The target is a DinB-like domain-containing protein from the Bacteroidota/Chlorobiota group.

Target sequence: MNSYYKKGPVPALLRVYNNTINEFISFLKIISNEEYIFIADAEAEDKDCRSIQTIISHIVNSGYGYAHYIRGAINVPSVRPDYKLILHGEIEKSLMNVFKFTEETFAGKEISYDEIDEKIVLTPWNNDLYSIESILEHAIVHILRHKNQIERFLEKIKIN

Starting minibinder sequence: MRRRRVKFSREEIEEIADRIRPYSPDFANALLRLVDEYGRDEISPYLAYVIERFLNGDDDDWD

Modelled complex:
Amino acid sequence: MNSYYKKGPVPALLRVYNNTINEFISFLKIISNEEYIFIADAEAEDKDCRSIQTIISHIVNSGYGYAHYIRGAINVPSVRPDYKLILHGEIEKSLMNVFKFTEETFAGKEISYDEIDEKIVLTPWNNDLYSIESILEHAIVHILRHKNQIERFLEKIKIN
Amino acid sequence: MRRRRVKFSREEIEEIADRIRPYSPDFANALLRLVDEYGRDEISPYLAYVIERFLNGDDDDWD
Repeated sequence: MNSYYKKGPVPALLRVYNNTINEFISFLKIISNEEYIFIADAEAEDKDCRSIQTIISHIVNSGYGYAHYIRGAINVPSVRPDYKLILHGEIEKSLMNVFKFTEETFAGKEISYDEIDEKIVLTPWNNDLYSIESILEHAIVHILRHKNQIERFLEKIKIN
Repeated sequence: MRRRRVKFSREEIEEIADRIRPYSPDFANALLRLVDEYGRDEISPYLAYVIERFLNGDDDDWD
């Protein structure tokens, strides 16, 4: 039986995350390699925001990070993949692999509605602890925010 | 310190989604899908905070 259809907060969040990733992959299919690598904002202070390619590479790296932090909190052994610059032809596989890595984090685990809201996840970006729920919600919204950013980049390319 | 979950009626959630939709149709749809998948008419405290900042034009501090 496929655990993807299980009840509970983690399966629910994972289904939304998977849907968000799949919709994002479909959106990205309209982007040519020339558009993908174009440096649309060479002056951006955040180097991860200078091209669609660096934005996608950032999304993949961050997604592995979120799962890695959760694994630390629930004592799942974890080797976080190194940062890689994602080539245009690698987009779909790379995003699907982030989802698989996230899904595997919870293999054989059942997390209750009470447990998912517990602030147990240590992250490197501040001193506050996060809940598993908040990290997974953050992962979903992170993709949506960057899609808006990519849409703005595509408008810049058209104007030039 | 424990933060309480925020409950919304389904109508309130749909109003929130409608406010988001001009800025991000995908976010509006993701919110509604999450509520449907959870099977509860509520939004987590974290997500409520993110939505509020987004609607006030504050979208920095993303990781």

All structures and binding outcomes here are computed predictions, not measurements.

Round 1 makes four mutations in the starting binder, our first template: Ala30→Ser, Arg33→Ala, Glu37→Leu and Tyr38→Leu. Predicted affinity decreases sharply. All four sit in the binder's second helix. Ala33 and Leu37 give up salt bridges to the target's Glu23 and Arg15, respectively, and Leu38 loses a hydrogen bond to target Glu133. Ser30, like the alanine before it, only grazes the target. The lost charge pairs are plausible culprits, but this round cannot separate the four effects. The template stays.

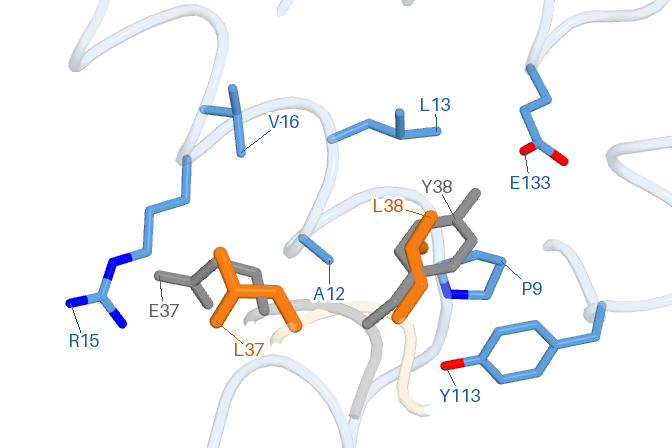
Tyr38→Leu and Glu37→Leu near target Arg15, Tyr113 and Glu133, with old side chains in gray, new ones in orange and target residues in blue. Throughout, dashed lines are the polar contacts of just the one model drawn; only those that persist from model to model count as bonds in the text.

Round 2 tries Tyr38→Leu alone, and predicted binding is stronger. Leucine keeps the tyrosine's contacts with target Pro9, Ala12 and Leu13 and its backbone hydrogen bond to target Tyr113, but loses the packing against Tyr113 and the hydrogen bond to target Glu133. Meanwhile, binder Arg40 gains a salt bridge to Glu133, and binder Arg5 gains one to target Asp117. A smaller aliphatic side chain may satisfy this nonpolar patch while freeing the glutamate for a charged partner. Leu38 joins the template, and the loss in round 1 now points to its companions.

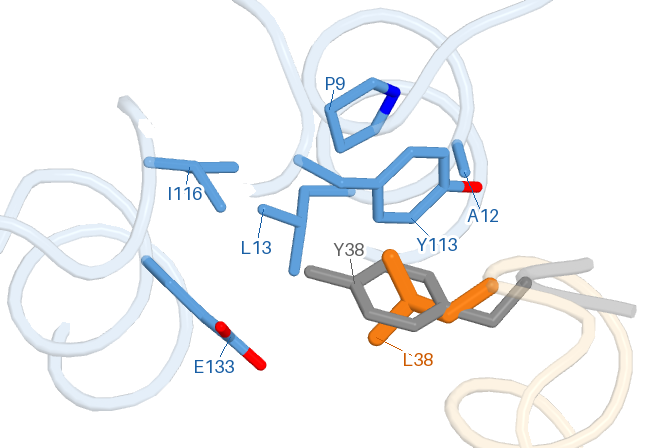
Tyr38→Leu among target Pro9, Ala12, Leu13, Tyr113 and Glu133.

Round 3 combines Phe27→Met, Tyr46→Val and Leu47→Met, a set predicted to be strongly deleterious. In the binder's third helix, Tyr46 lies across target Tyr130, Ser134, Glu137 and His138, whereas valine reaches only Ser134. Position 47 moves from target Glu137 to Val141, and position 27 exchanges target Val141 for Arg145. Removing two aromatic rings probably costs broad packing that the replacements cannot restore. None is kept.

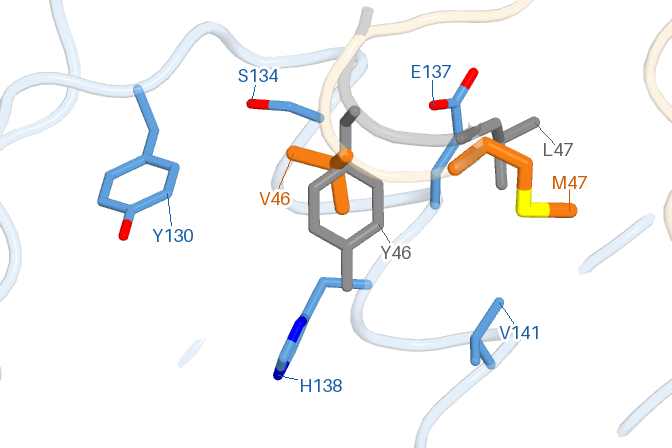
Tyr46→Val and Leu47→Met beside target Tyr130, Ser134, Glu137, His138 and Val141.

In round 4 the mutation is Tyr46→Phe, and predicted affinity decreases. The ring still rests on target Ser134, Glu137 and His138 and now meets Val141, but the hydrogen bond to His138 and the contact with target Tyr130 disappear. Since the two side chains differ only by a hydroxyl, that group appears useful in this template, which retains tyrosine.

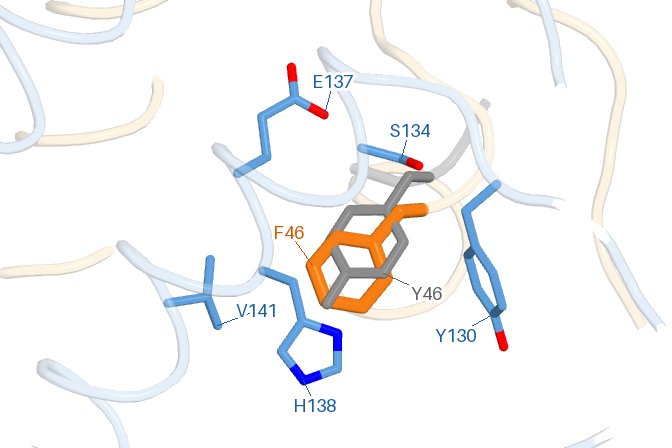
Tyr46→Phe with target Tyr130, Ser134, Glu137, His138 and Val141.

Round 5 introduces Arg2→Ala, Ala30→Val and Trp62→Tyr, which together are predicted to be neutral. Val30 settles against target Ile140 and Leu144, which alanine hardly reaches. In the binder's tail, Tyr62 meets target His138 in place of Val141 and Arg145, while binder Asp61 pairs with that arginine. Position 2 has no lasting contact either way. Gains and losses may cancel, and the template is unchanged.

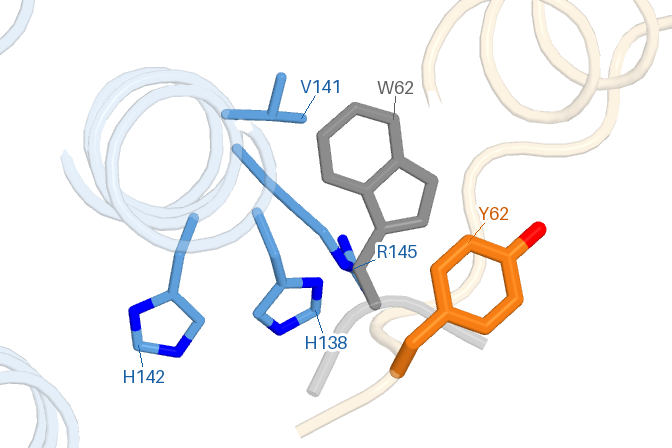
Trp62→Tyr near target His138, Val141, His142 and Arg145.

Round 6 tests Glu37→Leu by itself, and predicted binding is much weaker. Leucine still touches target Ala12 and Arg15, but it loses target Val16 and cannot form the salt bridge to Arg15. Glutamate seems to do two jobs here, packing with its methylene groups and pairing with its charge. This rejected mutation could explain much of round 1.

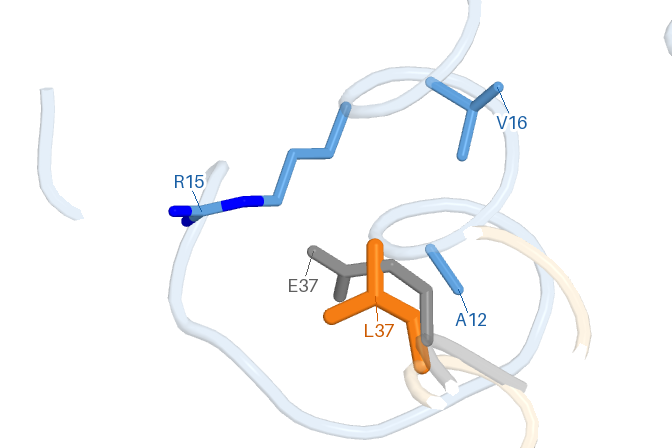
Glu37→Leu facing target Ala12, Arg15 and Val16.

With Arg5→Tyr, Leu34→Asn and Leu38→Phe in round 7, predicted affinity falls steeply. The variant cannot be placed reliably on the target, so only the old contacts offer clues. Binder Arg5 pairs with target Asp117 and Glu133, while the two leucines cover target Pro9, Ala12, Leu13 and Val16. Removing the charge, putting a polar amide on a nonpolar patch and enlarging residue 38 could each contribute. The template stands.

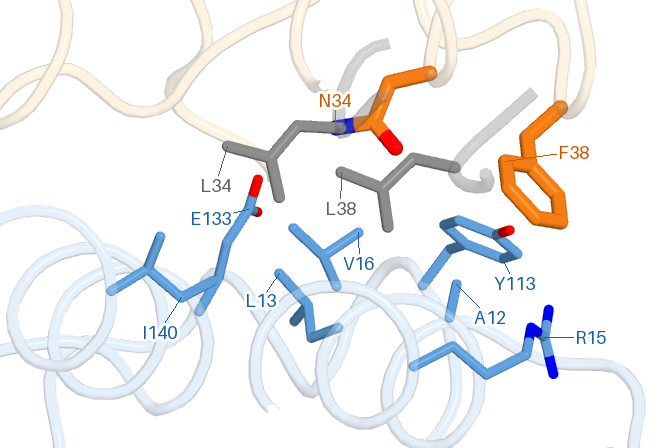
Leu38→Phe and Leu34→Asn, with the variant overlaid on the template's pose, near target Ala12, Leu13, Val16 and Tyr113.

Round 8 brings Ser24→Gln, Ala30→Val, Leu34→Val and Tyr46→Phe, and predicted affinity increases. From the loop before the binder's second helix, the longer Gln24 makes a hydrogen bond to target Asn148, which serine only brushes. Val30 lies against target Ile140 and Leu144, and Val34 touches target Leu13 as well as Val16. Phe46 again loses the hydrogen bond to target His138 and gains Val141. Because Phe46 alone is predicted to be deleterious in round 4, the others may outweigh it or change its setting, though none can be credited individually. All four enter the template.

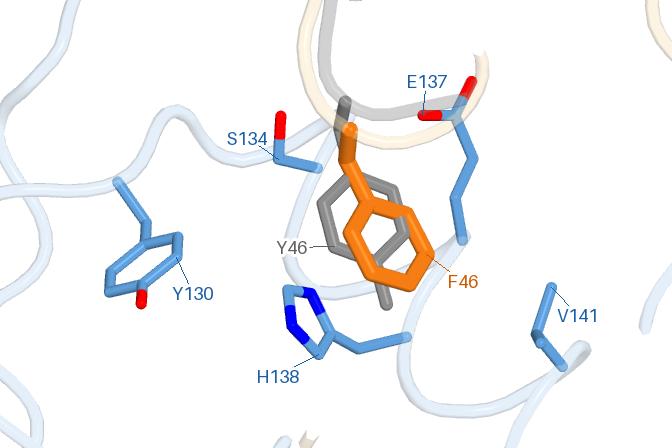
Tyr46→Phe against target Ser134, Glu137, His138 and Val141.

Round 9 applies Asp26→Glu, Phe27→Met and Val30→Ala. Predicted binding is far weaker. Glu26 keeps the salt bridge to target Lys147, but leaves target Leu144 and approaches the like charge of target Glu151. Ala30 loses the valine's close fit against target Ile140 and Leu144. Met27 preserves the phenylalanine's partners, although binder Phe46 slips off target Glu137 and Val141. Repulsion and looser packing are both reasonable explanations, and the set is discarded.

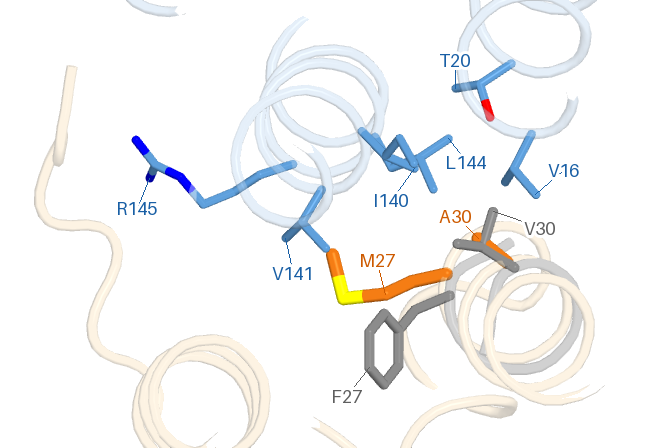
Phe27→Met and Val30→Ala beside target Ile140, Val141, Leu144 and Arg145.

Round 10 changes the tail with Asp60→Lys, Trp62→Tyr and Asp63→Ile, leaving predicted affinity about the same. Position 60 has no stable partner, and Tyr62 covers target Val141 and Arg145 as tryptophan does. Asp63 makes a hydrogen bond to target His142 and a salt bridge to Arg145, which isoleucine replaces with packing against target His138 and His142. The exchange of polar for nonpolar contacts looks roughly even, and the template is retained.

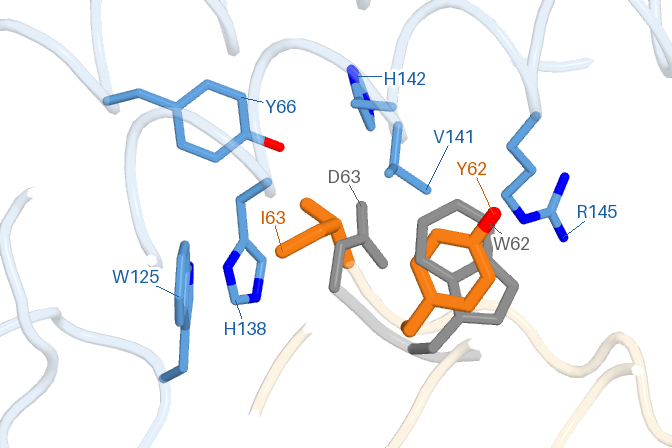
Asp63→Ile and Trp62→Tyr near target His138, Val141, His142 and Arg145.

In round 11, Gln24→Tyr, Leu38→Phe, Arg40→Gln and Leu47→Tyr are predicted to be highly deleterious as a group. Binder Arg40 rests on target Tyr113 and pairs with target Asp117 and Glu133, and the uncharged glutamine holds none of these. Tyr24 loses the hydrogen bond to target Asn148, and Tyr47 scarcely meets target Glu137. The whole binder shifts, and its Ser44 also loses a hydrogen bond to Glu137. Phe38 does add contacts with target Ala12 and Tyr113, a reminder that extra packing at one site need not improve the whole. Nothing carries forward.

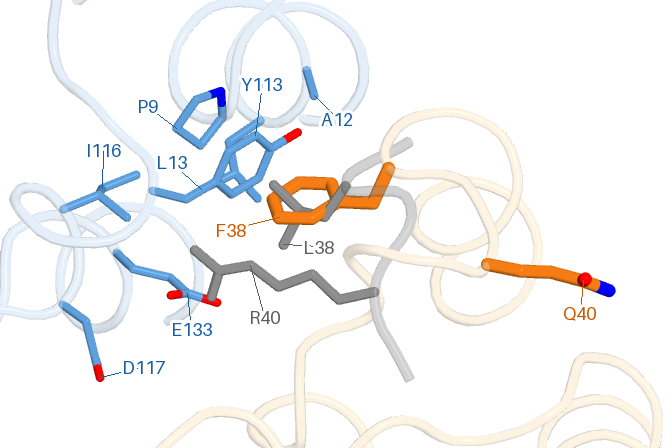
Leu38→Phe and Arg40→Gln with target Ala12, Tyr113, Asp117 and Glu133.

Round 12 isolates Trp62→Tyr, which is predicted to be neutral. Tyrosine lies against the same target residues, Val141 and Arg145, and adds a backbone hydrogen bond to the latter without evident benefit. Either aromatic ring apparently serves, and the template keeps tryptophan.

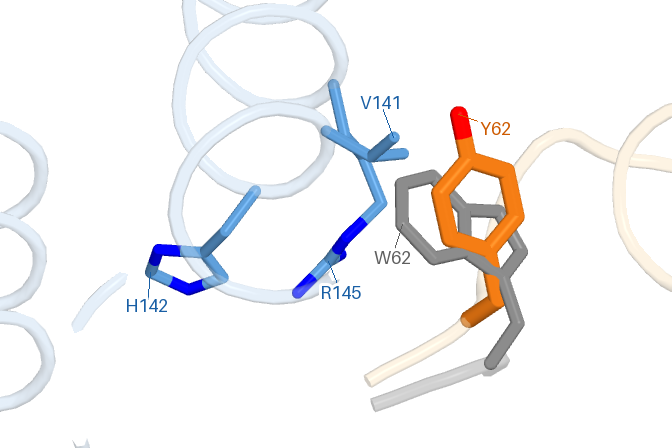
Trp62→Tyr beside target Val141, His142 and Arg145.

Round 13 makes Phe27→Lys, Arg33→Tyr, Arg40→His and Asp63→Ser, and predicted affinity decreases greatly. No dependable bound arrangement emerges, so the new contacts are unknown. In the template, Phe27 covers target Val141 and Leu144, a nonpolar surface likely to suit lysine poorly, and Arg33 lies along target Val16 and Asn19. The mutations also remove the charges behind the salt bridges of binder Arg40 and Asp63. Any of these could matter, and all are dropped.

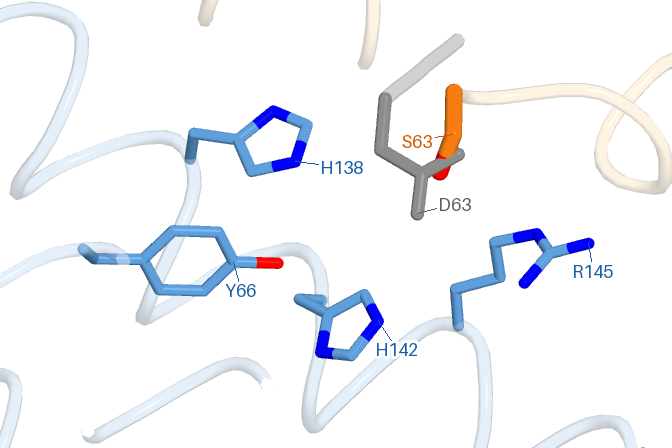
Asp63→Ser with target Tyr66, His138, His142 and Arg145.

Round 14 tries Glu11→Ala, and predicted binding is essentially unchanged. This position in the binder's first helix has no persistent contact with the target as either residue, which probably explains the tolerance. Binder Arg40 loses its salt bridge to target Asp117 at no apparent cost. Glu11 stays.

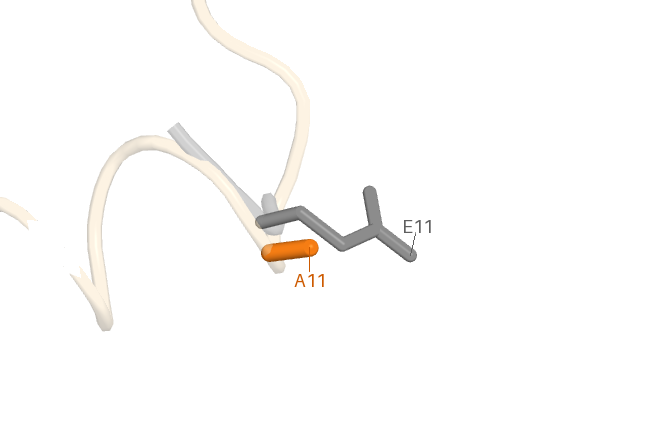
Glu11→Ala, with no target residue close enough to draw.

Arg2→Ser, in round 15, is predicted to be neutral. Neither side chain engages the target steadily from this spot near the binder's amino terminus, so its positive charge appears dispensable. The template remains as it is.

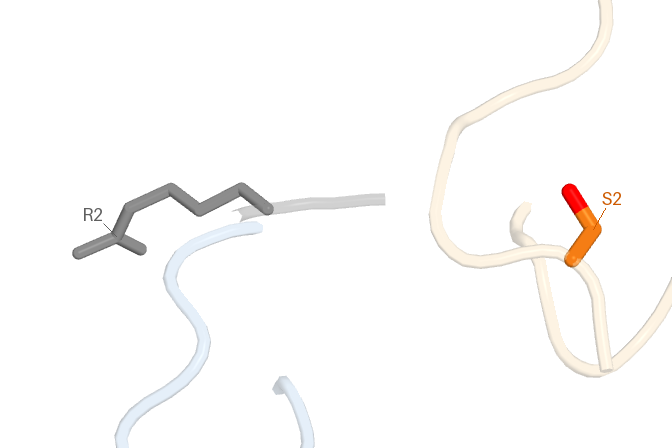
Arg2→Ser, with the old binder overlaid on the new pose and no target residue near enough to draw.

Round 16 combines Arg2→Ala, Glu42→Ser and Asp63→Ile, and the set is predicted to be beneficial. Ile63 leaves the aspartate's polar partners, target His142 and Arg145, and rests on target Trp125, a natural match for a hydrophobic side chain. Loop positions 2 and 42 have no steady target contact before or after. Binder Arg40 loses its salt bridge to target Glu133, and binder Val50 leaves target Val141. It is tempting to credit Ile63, but it also belongs to the neutral set in round 10, and the contacts do not settle the cause. All three mutations are kept.

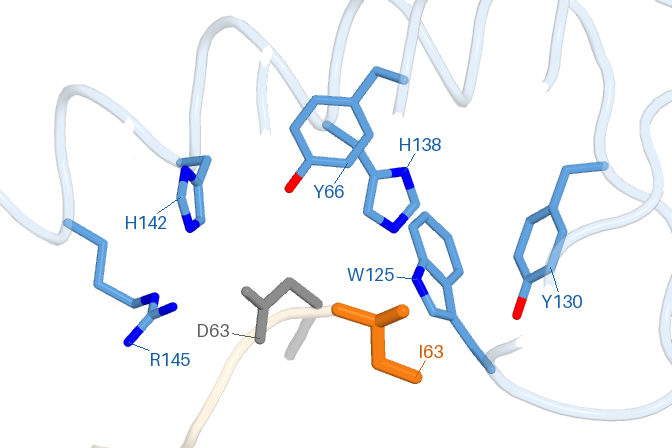
Asp63→Ile near target Trp125, His142 and Arg145.

The round 16 design is the best overall, with a confidently modelled interface and much stronger predicted binding than the start. It carries Arg2→Ala, Ser24→Gln, Ala30→Val, Leu34→Val, Tyr38→Leu, Glu42→Ser, Tyr46→Phe and Asp63→Ile.

Final sequence: MARRRVKFSREEIEEIADRIRPYQPDFANVLLRVVDELGRDSISPFLAYVIERFLNGDDDDWI

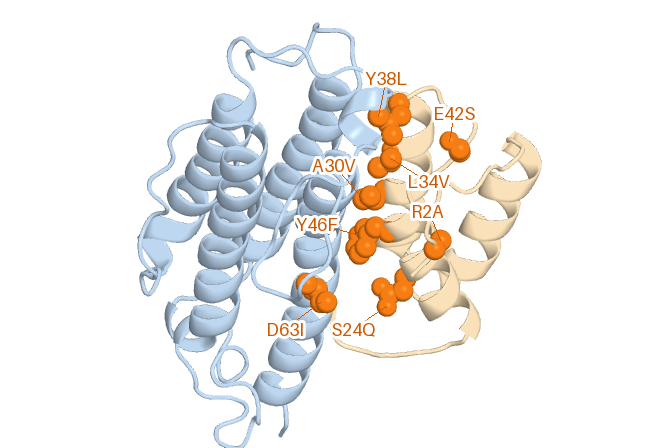
The final complex, with the target in pale blue, the binder in pale orange and side chains that differ from the start as orange spheres.

Against this target, the predictions favor a binder whose second helix presents a nonpolar face. Val34 and Leu38 cover the target's Pro9, Leu13 and Val16, with leucine preferred to tyrosine at 38, while Phe27 and Val30 cover the target's Ile140, Val141 and Leu144. They also favor an aromatic ring at binder position 46, across target Ser134, Glu137 and His138. Tyrosine does better there in the direct comparison, although the best design carries phenylalanine.

Around that core, the predictions favor complementary polar groups. The clearest case is binder Glu37 opposite target Arg15. Less directly supported are binder Arg5 and Arg40 near target Asp117 and Glu133, binder Asp26 at target Lys147, and hydrogen bonds from binder Gln24 and Ser44 to target Asn148 and Glu137. Binder positions 2 and 11 tolerate the small residues tried, 62 accepts tryptophan or tyrosine, and 63 can be hydrophobic.

The predictions argue most directly against replacing the binder's Glu37 with leucine. They also caution against losing the rings at 27 or 46, removing the arginines at 5 or 40, and placing a polar residue at 34 or phenylalanine at 38, though each of those warnings comes from mutations made in combination.